The target was the bacterial toxin HicA.

Target sequence: MTEKILGQMRREPTNVRFSALLKVCTQYFGEPRRSGTSHAVFKTPWPGDPRVNIQNDNGKAKAYQVRQVLQAIEKLTESQHAR

Starting antibody Fv, numbered sequentially along each chain: VH: QVQLVQSGAEVKKPGSSVKVSCKASGGTFRYSTIGWVRQAPGQGLEWVGSVFLSDGATNYARKFQGRVTITADKSSNIAYMELTSLRFEDTAVYYCARQNPSFTPSPGGHTGYYMDVWGQGTTVTVSS VL: QSALTQPPSASGSPGQSVTISCTGTYNDIGGFNSVSWYQQHAGKVPKLMIFEVSRRPSGVPDRFSGSKSGNTASLTVSGLQAEDEADYYCSSGTKKPGYIVFGGGTKLTVL

Structure prediction before any mutation:
């Protein structure tokens, strides 16, 4: 369940595994476009071809990208409710 | 609608400190970044720093490093900016603004930011 | 040096087009697609006019347009009107995540 991972992302963005962040992003944005095991890139439904990018930093996610994923999920949820 | 409402004007003496508040309302802000921008009389906009409301993580412009402390109270959606050892040249309007990441791909792979919602500004006057 | 360079002033007559430049380096303009432009009338708060180089927020008229070439971003105001008289600031990111840099500002005068 990604809810546990979301809780960790909120409390400890500096201590999130890349594999955990990948699982969350895949649930919210679908299958990633990858350039190997070091990066994952996700399409979004917003105009202008925006992307969510996450990087593998020795098994951990980068904290600023964890924060950006939280922001992207919030934006996704707000767009759905604006209907 | 999203609003940022700042605390009132301050008059301070040189050497003292000021703490300005910025309350976010009218939307969901738990994953928002609040940026701080100042503008001295007749001068341009100058980025001071920012805070991520969820975890309190900060960034400070080099010019303000060591004199500025930016904090957040995520339960109330309030950001604070405290500037210490005030000088006459710190007289300015201090704005808070919602600072958003751009998700648009860039040639260098870097993330940029923009400020879409601004507080009304807080005038800080430093005088003897 | 992190400041973005703008001309201190620009002017045009009603109905004309005026372009304001914002010049930096690869590390703040050329390598980013996040350039923003802010309008500030005297005594008022800044207002976002353009973000992500060329996108307009809702409510900004389409006579405001943005572009970028190399390390220079541009704001063009077409069909110039008296209410366009204001200060205009560009901004972009830097290589440090979370950081913003502003240009020095351009005072636009409508003649």
């Amino acid at each position: 369940m990604t809810e546990k991972i979301l809780g960790q992302m909120r409390r400890e963005p500096t201590n999130v595994r890349f594999s955990a962040l990948l699982k969350v992003c895949t649930q919210y944005f679908g299958e990633p476009r990858r350039s190997g095991t070091s990066h994952a890139v996700f399409k979004t439904p917003w105009p202008g071809d925006p992307r969510v990018n996450i990087q593998n930093d020795n098994g951990k996610a980068k904290a600023y990208q964890v924060r950006q994923v939280l922001q992207a999920i919030e934006k996704l949820t707000e767009s759905q409710h604006a209907r | 609608q999203v609003q940022l409402v700042q605390s009132g004007a301050e008059v301070k003496k040189p050497g003292s400190s000021v703490k300005v508040s910025c309350k976010a309302s009218g939307g969901t802000f738990r994953y928002s970044t609040i940026g701080w921008v100042r503008q001295a009389p007749g001068q341009g906009l100058e980025w001071v720093g920012s805070v991520f409301l969820s975890d309190g993580a900060t960034n400070y412009a080099r010019k303000f490093q060591g004199r500025v402390t930016i904090t957040a109270d995520k339960s109330s959606n309030i950001a604070y900016m405290e500037l210490t050892s005030l000088r006459f040249e710190d007289t300015a309007v201090y704005y808070c603004a919602r600072q958003n990441p751009s998700f648009t791909p860039s040639p260098g792979g870097h993330t940029g930011y923009y400020m879409d919602v601004w507080g009304q500004g807080t005038t800080v006057t430093v005088s003897s | 040096q992190s400041a973005l360079t703008q001309p201190p002033s620009a002017s045009g007559s009603p109905g004309q087009s005026v372009t304001i430049s914002c010049t930096g380096t690869y590390n703040d303009i050329g390598g980013f697609n996040s350039v923003s432009w802010y309008q500030q009338h005297a005594g008022k708060v800044p207002k976002l006019m353009i973000f992500e180089v060329s996108r307009r927020p809702s409510g900004v008229p389409d006579r405001f347009s943005g572009s970028k070439s190399g390390n220079t971003a541009s704001l063009t105001v077409s069909g110039l009107q008296a209410e366009d008289e204001a200060d205009y600031y560009c901004s972009s990111g830097t290589k440090k995540p979370g950081y913003i840099v502003f240009g020095g500002g351009t005072k636009l005068t409508v003649l």

All structures and binding effects described here were predicted by computation, and none was measured at the bench.

## Candidate 1: light-chain R55V

Light-chain R55V weakened predicted binding relative to the starting design. The arginine, in CDR-L2, had formed a hydrogen bond to the backbone of target P47, in a loop. Valine, whose short side chain cannot donate such a bond, made no lasting contact. The starting design remained the current lead.

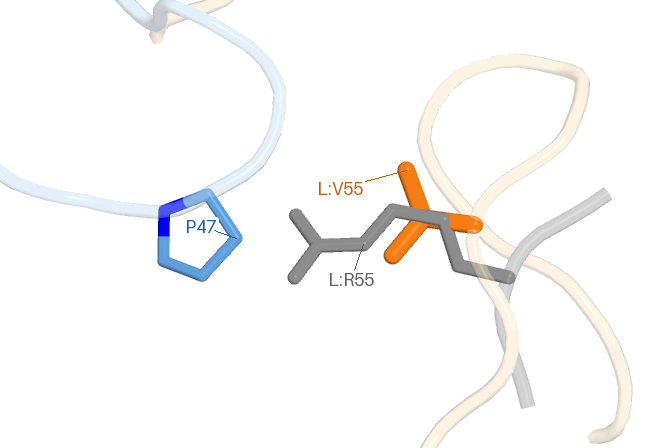
Light-chain R55V beside target P47, with the old side chain in gray, the new one in orange and the target in blue. Only one of the repeated predictions is pictured each time, with dashes for its possible hydrogen bonds; the text goes by what most predictions agree on, which may be fewer bonds.

## Candidate 2: heavy-chain Y31K/F52G

With heavy-chain Y31K/F52G, predicted binding was much weaker. The CDR-H1 tyrosine had lain against target R10, L70, Q71 and E74, hydrogen-bonding to R10 and, through its backbone, to Q71. The CDR-H2 phenylalanine had covered target R67 and Q71. The variant could not be placed reliably, so its contacts were unknown. Removing both rings from this helical surface was probably costly, but their effects could not be separated here.

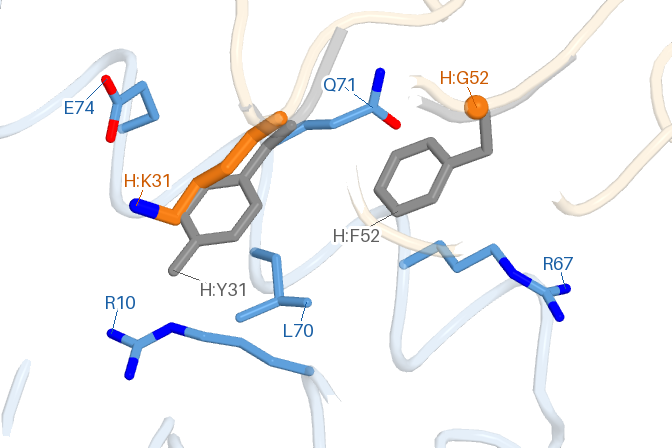
Heavy-chain Y31K/F52G laid onto the earlier design's pose, with target R10, R67, L70, Q71 and E74.

## Candidate 3: heavy-chain S32N/light-chain R55H

Heavy-chain S32N/light-chain R55H gave weaker predicted binding and was dropped. In CDR-H1, serine had grazed target Q71, and asparagine only grazed Q71 and E74. The histidine brushed target P47 and G48 without making the arginine's hydrogen bond. Heavy-chain T111 gained contact with target Q68, while heavy-chain R30 lost its salt bridge to target E74. Either missing polar interaction could have contributed.

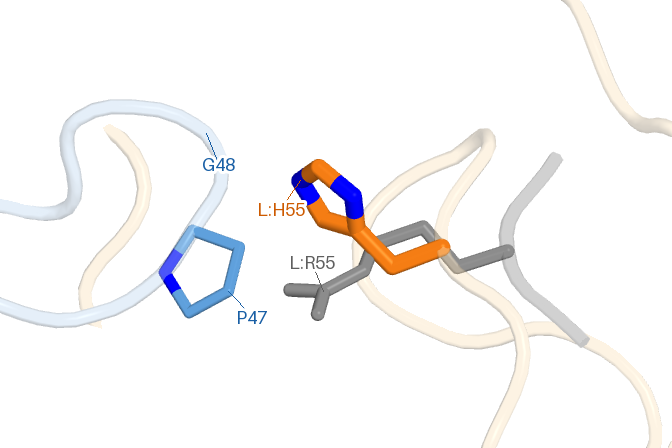
Light-chain R55H near target P47 and G48.

## Candidate 4: heavy-chain H110L/Y113T

Predicted binding was stronger with heavy-chain H110L/Y113T, both in CDR-H3. The histidine had made no persistent contact, whereas leucine rested against the target's strand residues R51 and N53, and its backbone hydrogen-bonded to target Q68. The tyrosine's own hydrogen bond to Q68 disappeared, and threonine supplied no stable replacement. Nearby, heavy-chain T111 met target Y64, and heavy-chain P101 lost contact with target Q68.

The leucine's new contacts plausibly outweighed the losses, although neither change was tested alone. Both were carried forward in the current lead.

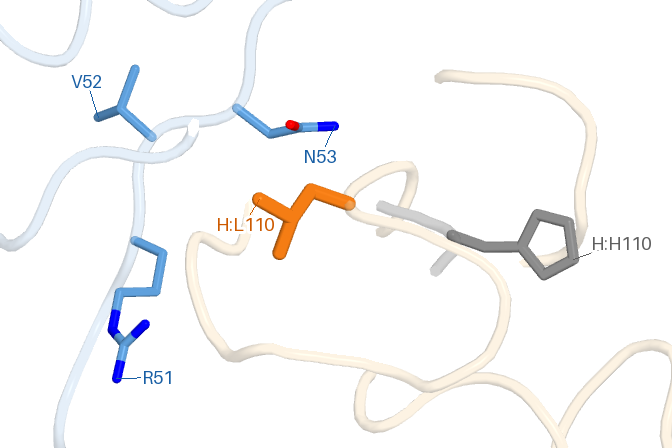
Heavy-chain H110L with target R51, V52 and N53.

## Candidate 5: heavy-chain Y31K

On its own, heavy-chain Y31K made predicted binding much weaker than that of the current lead. The tyrosine had spanned target R10, L70, Q71 and E74, but no dependable binding arrangement emerged with lysine. A flexible, positively charged side chain may have been a poor match for nonpolar L70 and positive R10, even with acidic E74 nearby.

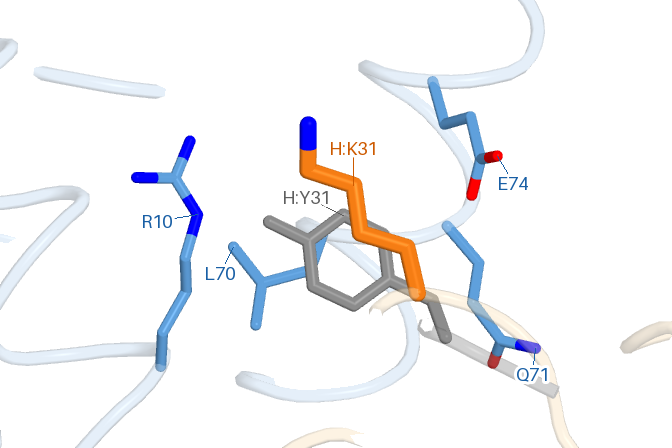
Heavy-chain Y31K among target R10, L70, Q71 and E74.

## Candidate 6: heavy-chain T104I/L110I

Heavy-chain T104I/L110I strengthened predicted binding. At CDR-H3 position 104, threonine had had no regular partner, while isoleucine settled against G48 and P50 of the target loop. At position 110, isoleucine kept the contact with target R51 and the backbone hydrogen bond to Q68, but not the contact with N53. Heavy-chain D55 added packing against target R67, as did heavy-chain F103 against target Q68, and heavy-chain T111 left target Y64.

Glycine and proline offer surfaces that a nonpolar side chain can cover well, which may explain the gain, though the two changes were not isolated. This candidate became the current lead.

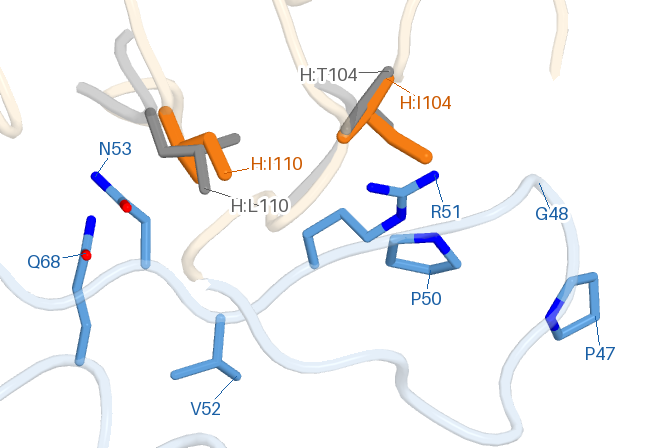
Heavy-chain T104I/L110I with target P47, G48, P50, R51, V52, N53 and Q68.

## Candidate 7: heavy-chain I104R/light-chain K95I

Much weaker predicted binding followed heavy-chain I104R/light-chain K95I. Arginine only skimmed target G48 and P50, where isoleucine had fitted closely. Light-chain position 95, in CDR-L3, had no sustained contact before or after. The lost nonpolar packing seemed the likelier cause, but an indirect effect of the light-chain change could not be excluded.

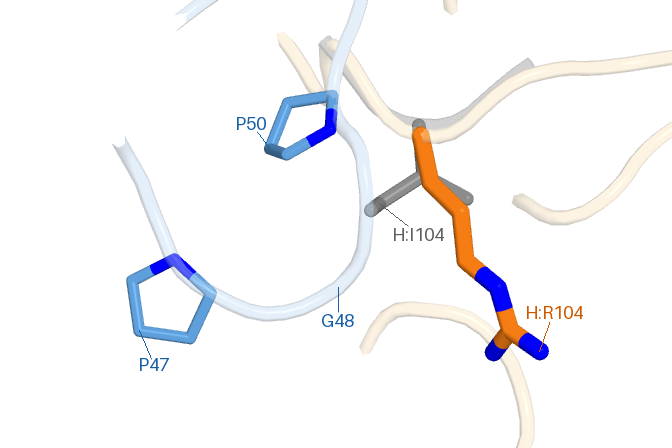
Heavy-chain I104R beside target P47, G48 and P50.

## Candidate 8: heavy-chain D55A/I104V

The candidate carrying heavy-chain D55A/I104V was predicted to bind much more weakly. In the current lead, the CDR-H2 aspartate lay against target R67 and formed a salt bridge with it, while the isoleucine covered target G48 and P50. The variant's placement was too uncertain to assign contacts. Alanine cannot form a salt bridge and valine offers less nonpolar surface than isoleucine, so both changes may have mattered.

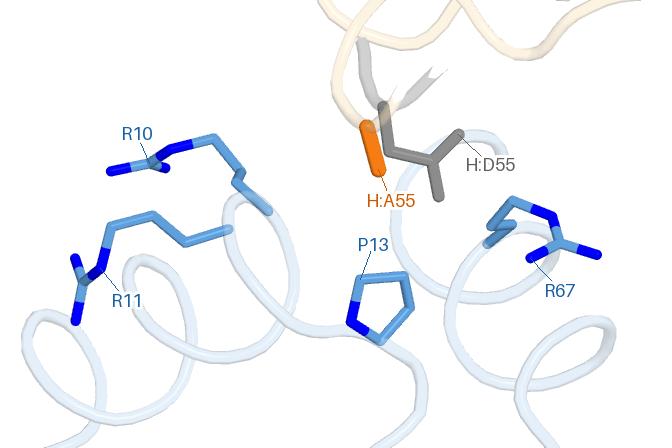
Heavy-chain D55A with target R10, R11, P13 and R67.

## Candidate 9: heavy-chain I110E/light-chain P97E

Heavy-chain I110E/light-chain P97E left predicted binding far weaker. The heavy-chain glutamate lost both the packing against target R51 and the backbone hydrogen bond to Q68. The light-chain glutamate, in CDR-L3, still met target Y64, as proline had.

Placing an acid near target R51 thus produced no salt bridge. That arginine seemed to serve instead as a packing surface, which would suit leucine and isoleucine. Losing the rigid light-chain proline may also have had a cost.

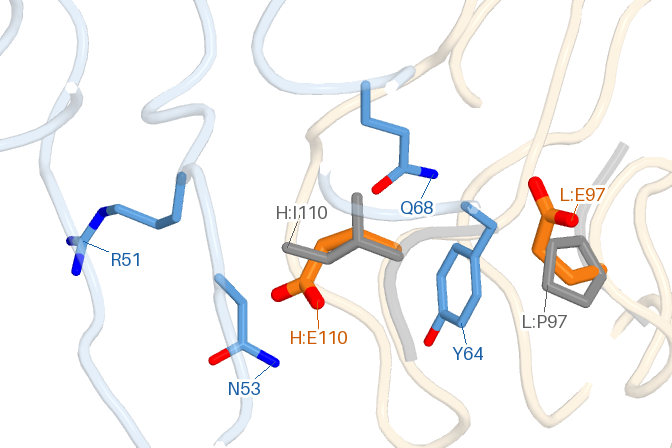
Heavy-chain I110E/light-chain P97E with target R51, N53, Y64 and Q68.

## Candidate 10: heavy-chain P101Y/light-chain P97F

Predicted binding was far weaker after heavy-chain P101Y/light-chain P97F. The CDR-H3 proline had sat against target Q71, and the CDR-L3 proline against target Y64. No trustworthy model of the new complex was obtained. Replacing compact, backbone-restricting residues with large aromatics might have crowded the interface or reshaped the loops.

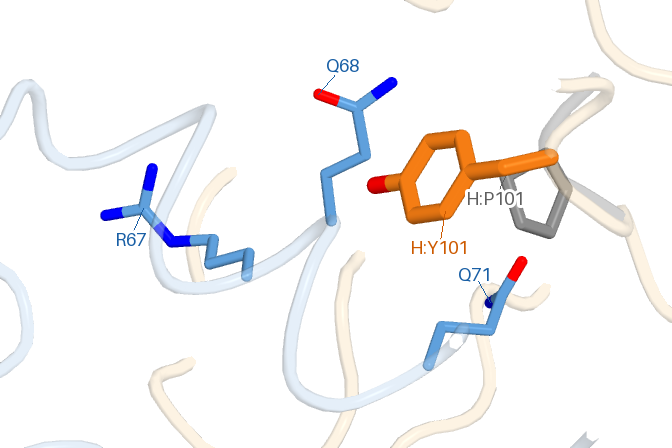
Heavy-chain P101Y near target R67, Q68 and Q71.

## Candidate 11: heavy-chain F52L/S54P

Heavy-chain F52L/S54P, both in CDR-H2, weakened predicted binding greatly. Leucine retained the phenylalanine's contact with target R67 but not with Q71. The serine's faint contact with target R10 vanished with proline, and heavy-chain D55 lost its packing against target R67. Leucine was perhaps too small to bridge the two helix residues, and proline may also have constrained the loop unfavorably.

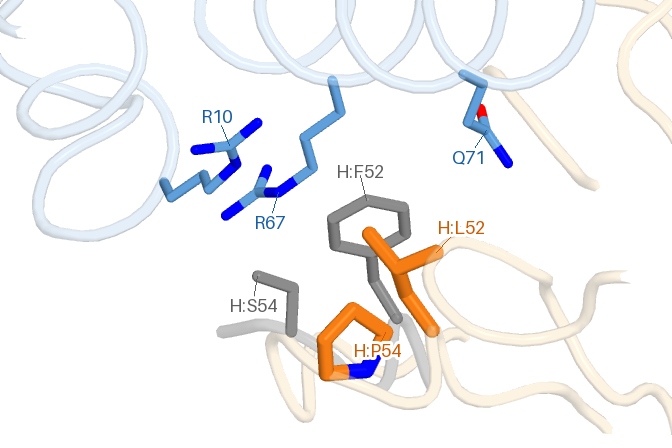
Heavy-chain F52L/S54P with target R10, R67 and Q71.

## Candidate 12: heavy-chain F52Q

The single change heavy-chain F52Q produced much weaker predicted binding. Like leucine, glutamine reached target R67 and missed Q71. This candidate isolated the position and suggested that the broad, flat ring was valuable because it could lie across neighboring turns of the target helix.

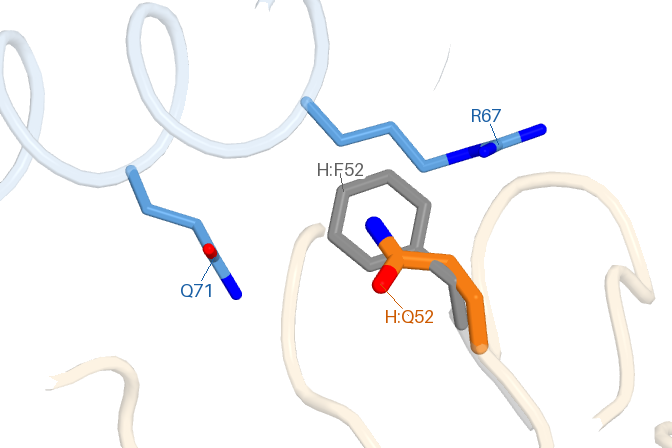
Heavy-chain F52Q beside target R67 and Q71.

## Candidate 13: heavy-chain F52L/S54T

For heavy-chain F52L/S54T, predicted binding was again much weaker. Leucine kept only target R67, threonine lacked the serine's glancing contact with target R10, and heavy-chain D55 lost its packing against R67. The antibody also shifted on the target. Since threonine is a milder replacement than proline, the loss of phenylalanine looked like the common cause in candidates 11 to 13.

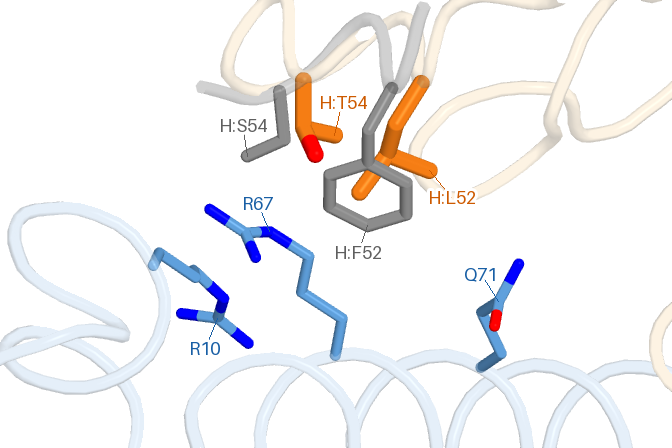
Heavy-chain F52L/S54T with target R10, R67 and Q71.

## Candidate 14: heavy-chain P101Y

Heavy-chain P101Y alone resulted in far weaker predicted binding. Proline had contacted target Q71, whereas tyrosine contacted both Q68 and Q71 and made a backbone hydrogen bond to Q71. Heavy-chain S54 also gained a hydrogen bond to the backbone of target R10, but heavy-chain F52 lost its contact with target Q71.

The added contacts did not account for the outcome. Disturbing the phenylalanine, or giving up proline's restraint on CDR-H3, may have cost more than they supplied.

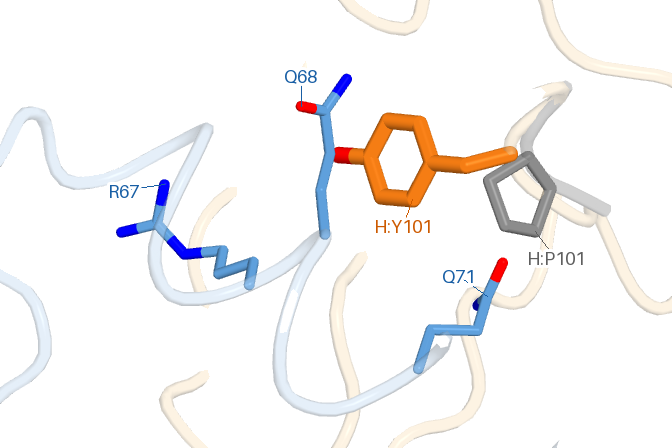
Heavy-chain P101Y with target R67, Q68 and Q71.

## Candidate 15: heavy-chain D55T/P101L

Heavy-chain D55T/P101L had much weaker predicted binding, leaving candidate 6 as the current lead. The changes removed the charge that had paired with target R67 and the proline that had rested on target Q71. The variant found no well-defined position on HicA, so no new contacts could be read. The result agreed with earlier replacements at both sites, without showing which mattered more.

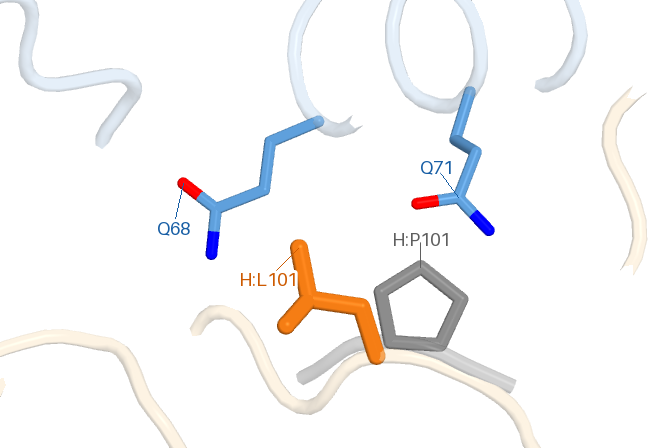
Heavy-chain P101L laid onto the earlier design's pose, with target Q68 and Q71.

## Candidate 16: heavy-chain Y31V

With heavy-chain Y31V, predicted binding became stronger, and the change was kept. Valine gave up the tyrosine's packing and hydrogen bond with target R10, but preserved the contacts with L70, Q71 and E74 and the backbone hydrogen bond to Q71. Other residues took over at target R10: heavy-chain R30 lay against it, and heavy-chain S54 hydrogen-bonded to its backbone. Heavy-chain F52 extended to target L70, while heavy-chain D55 lost packing against target R67 but kept the salt bridge.

A compact nonpolar residue apparently served this helix patch while letting its neighbors settle closer. That suggested lysine had fared poorly here because of its charge or flexibility, rather than the missing ring.

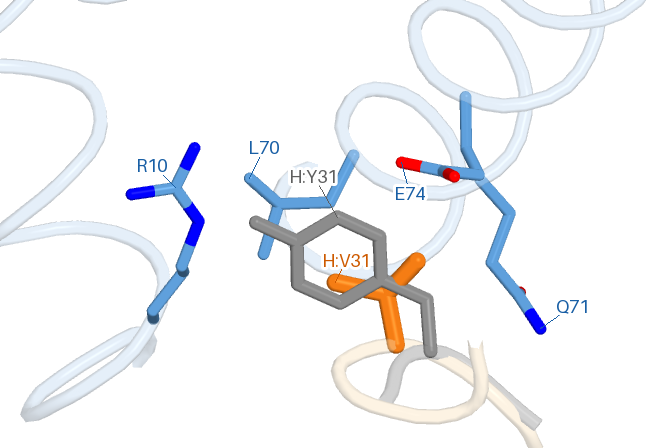
Heavy-chain Y31V among target R10, L70, Q71 and E74.

## Final design

Candidate 16 was the best design overall. It carried heavy-chain Y31V/T104I/H110I/Y113T with an unchanged light chain, and its predicted binding was much stronger than that of the starting design, with a confidently modelled interface.

Final sequence: VH: QVQLVQSGAEVKKPGSSVKVSCKASGGTFRVSTIGWVRQAPGQGLEWVGSVFLSDGATNYARKFQGRVTITADKSSNIAYMELTSLRFEDTAVYYCARQNPSFIPSPGGITGTYMDVWGQGTTVTVSS VL: QSALTQPPSASGSPGQSVTISCTGTYNDIGGFNSVSWYQQHAGKVPKLMIFEVSRRPSGVPDRFSGSKSGNTASLTVSGLQAEDEADYYCSSGTKKPGYIVFGGGTKLTVL

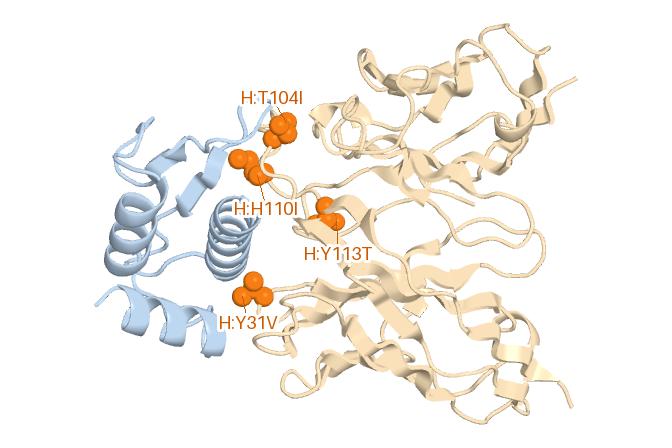
The whole final complex, with HicA in pale blue, the antibody in pale orange and the side chains that differ from the start as orange spheres.

Along the target helix from R67 to E74, the predictions favored a compact nonpolar residue at heavy-chain 31, phenylalanine at heavy-chain 52 and proline at heavy-chain 101. They also supported keeping heavy-chain D55 opposite target R67, although it was only ever replaced alongside another change.

On the target's loop and strand, they favored branched nonpolar residues at heavy-chain 104 and 110, against target G48/P50 and R51 respectively, again on the evidence of paired changes. Heavy-chain F103, never varied, contacted target W46, P50, V52, Q68 and A72 and paired backbone to backbone with R51, which heavy-chain P105 also touched. The favored light chain kept R55 to donate a hydrogen bond to the target P47 backbone, and light-chain P97 against target Y64.

The predictions argued against lysine at heavy-chain 31, arginine at 104 and glutamate at 110, all charges placed at packing sites. They also disfavored smaller, nonaromatic residues at heavy-chain 52 and bulky ones at heavy-chain 101, even when the extra bulk added contacts.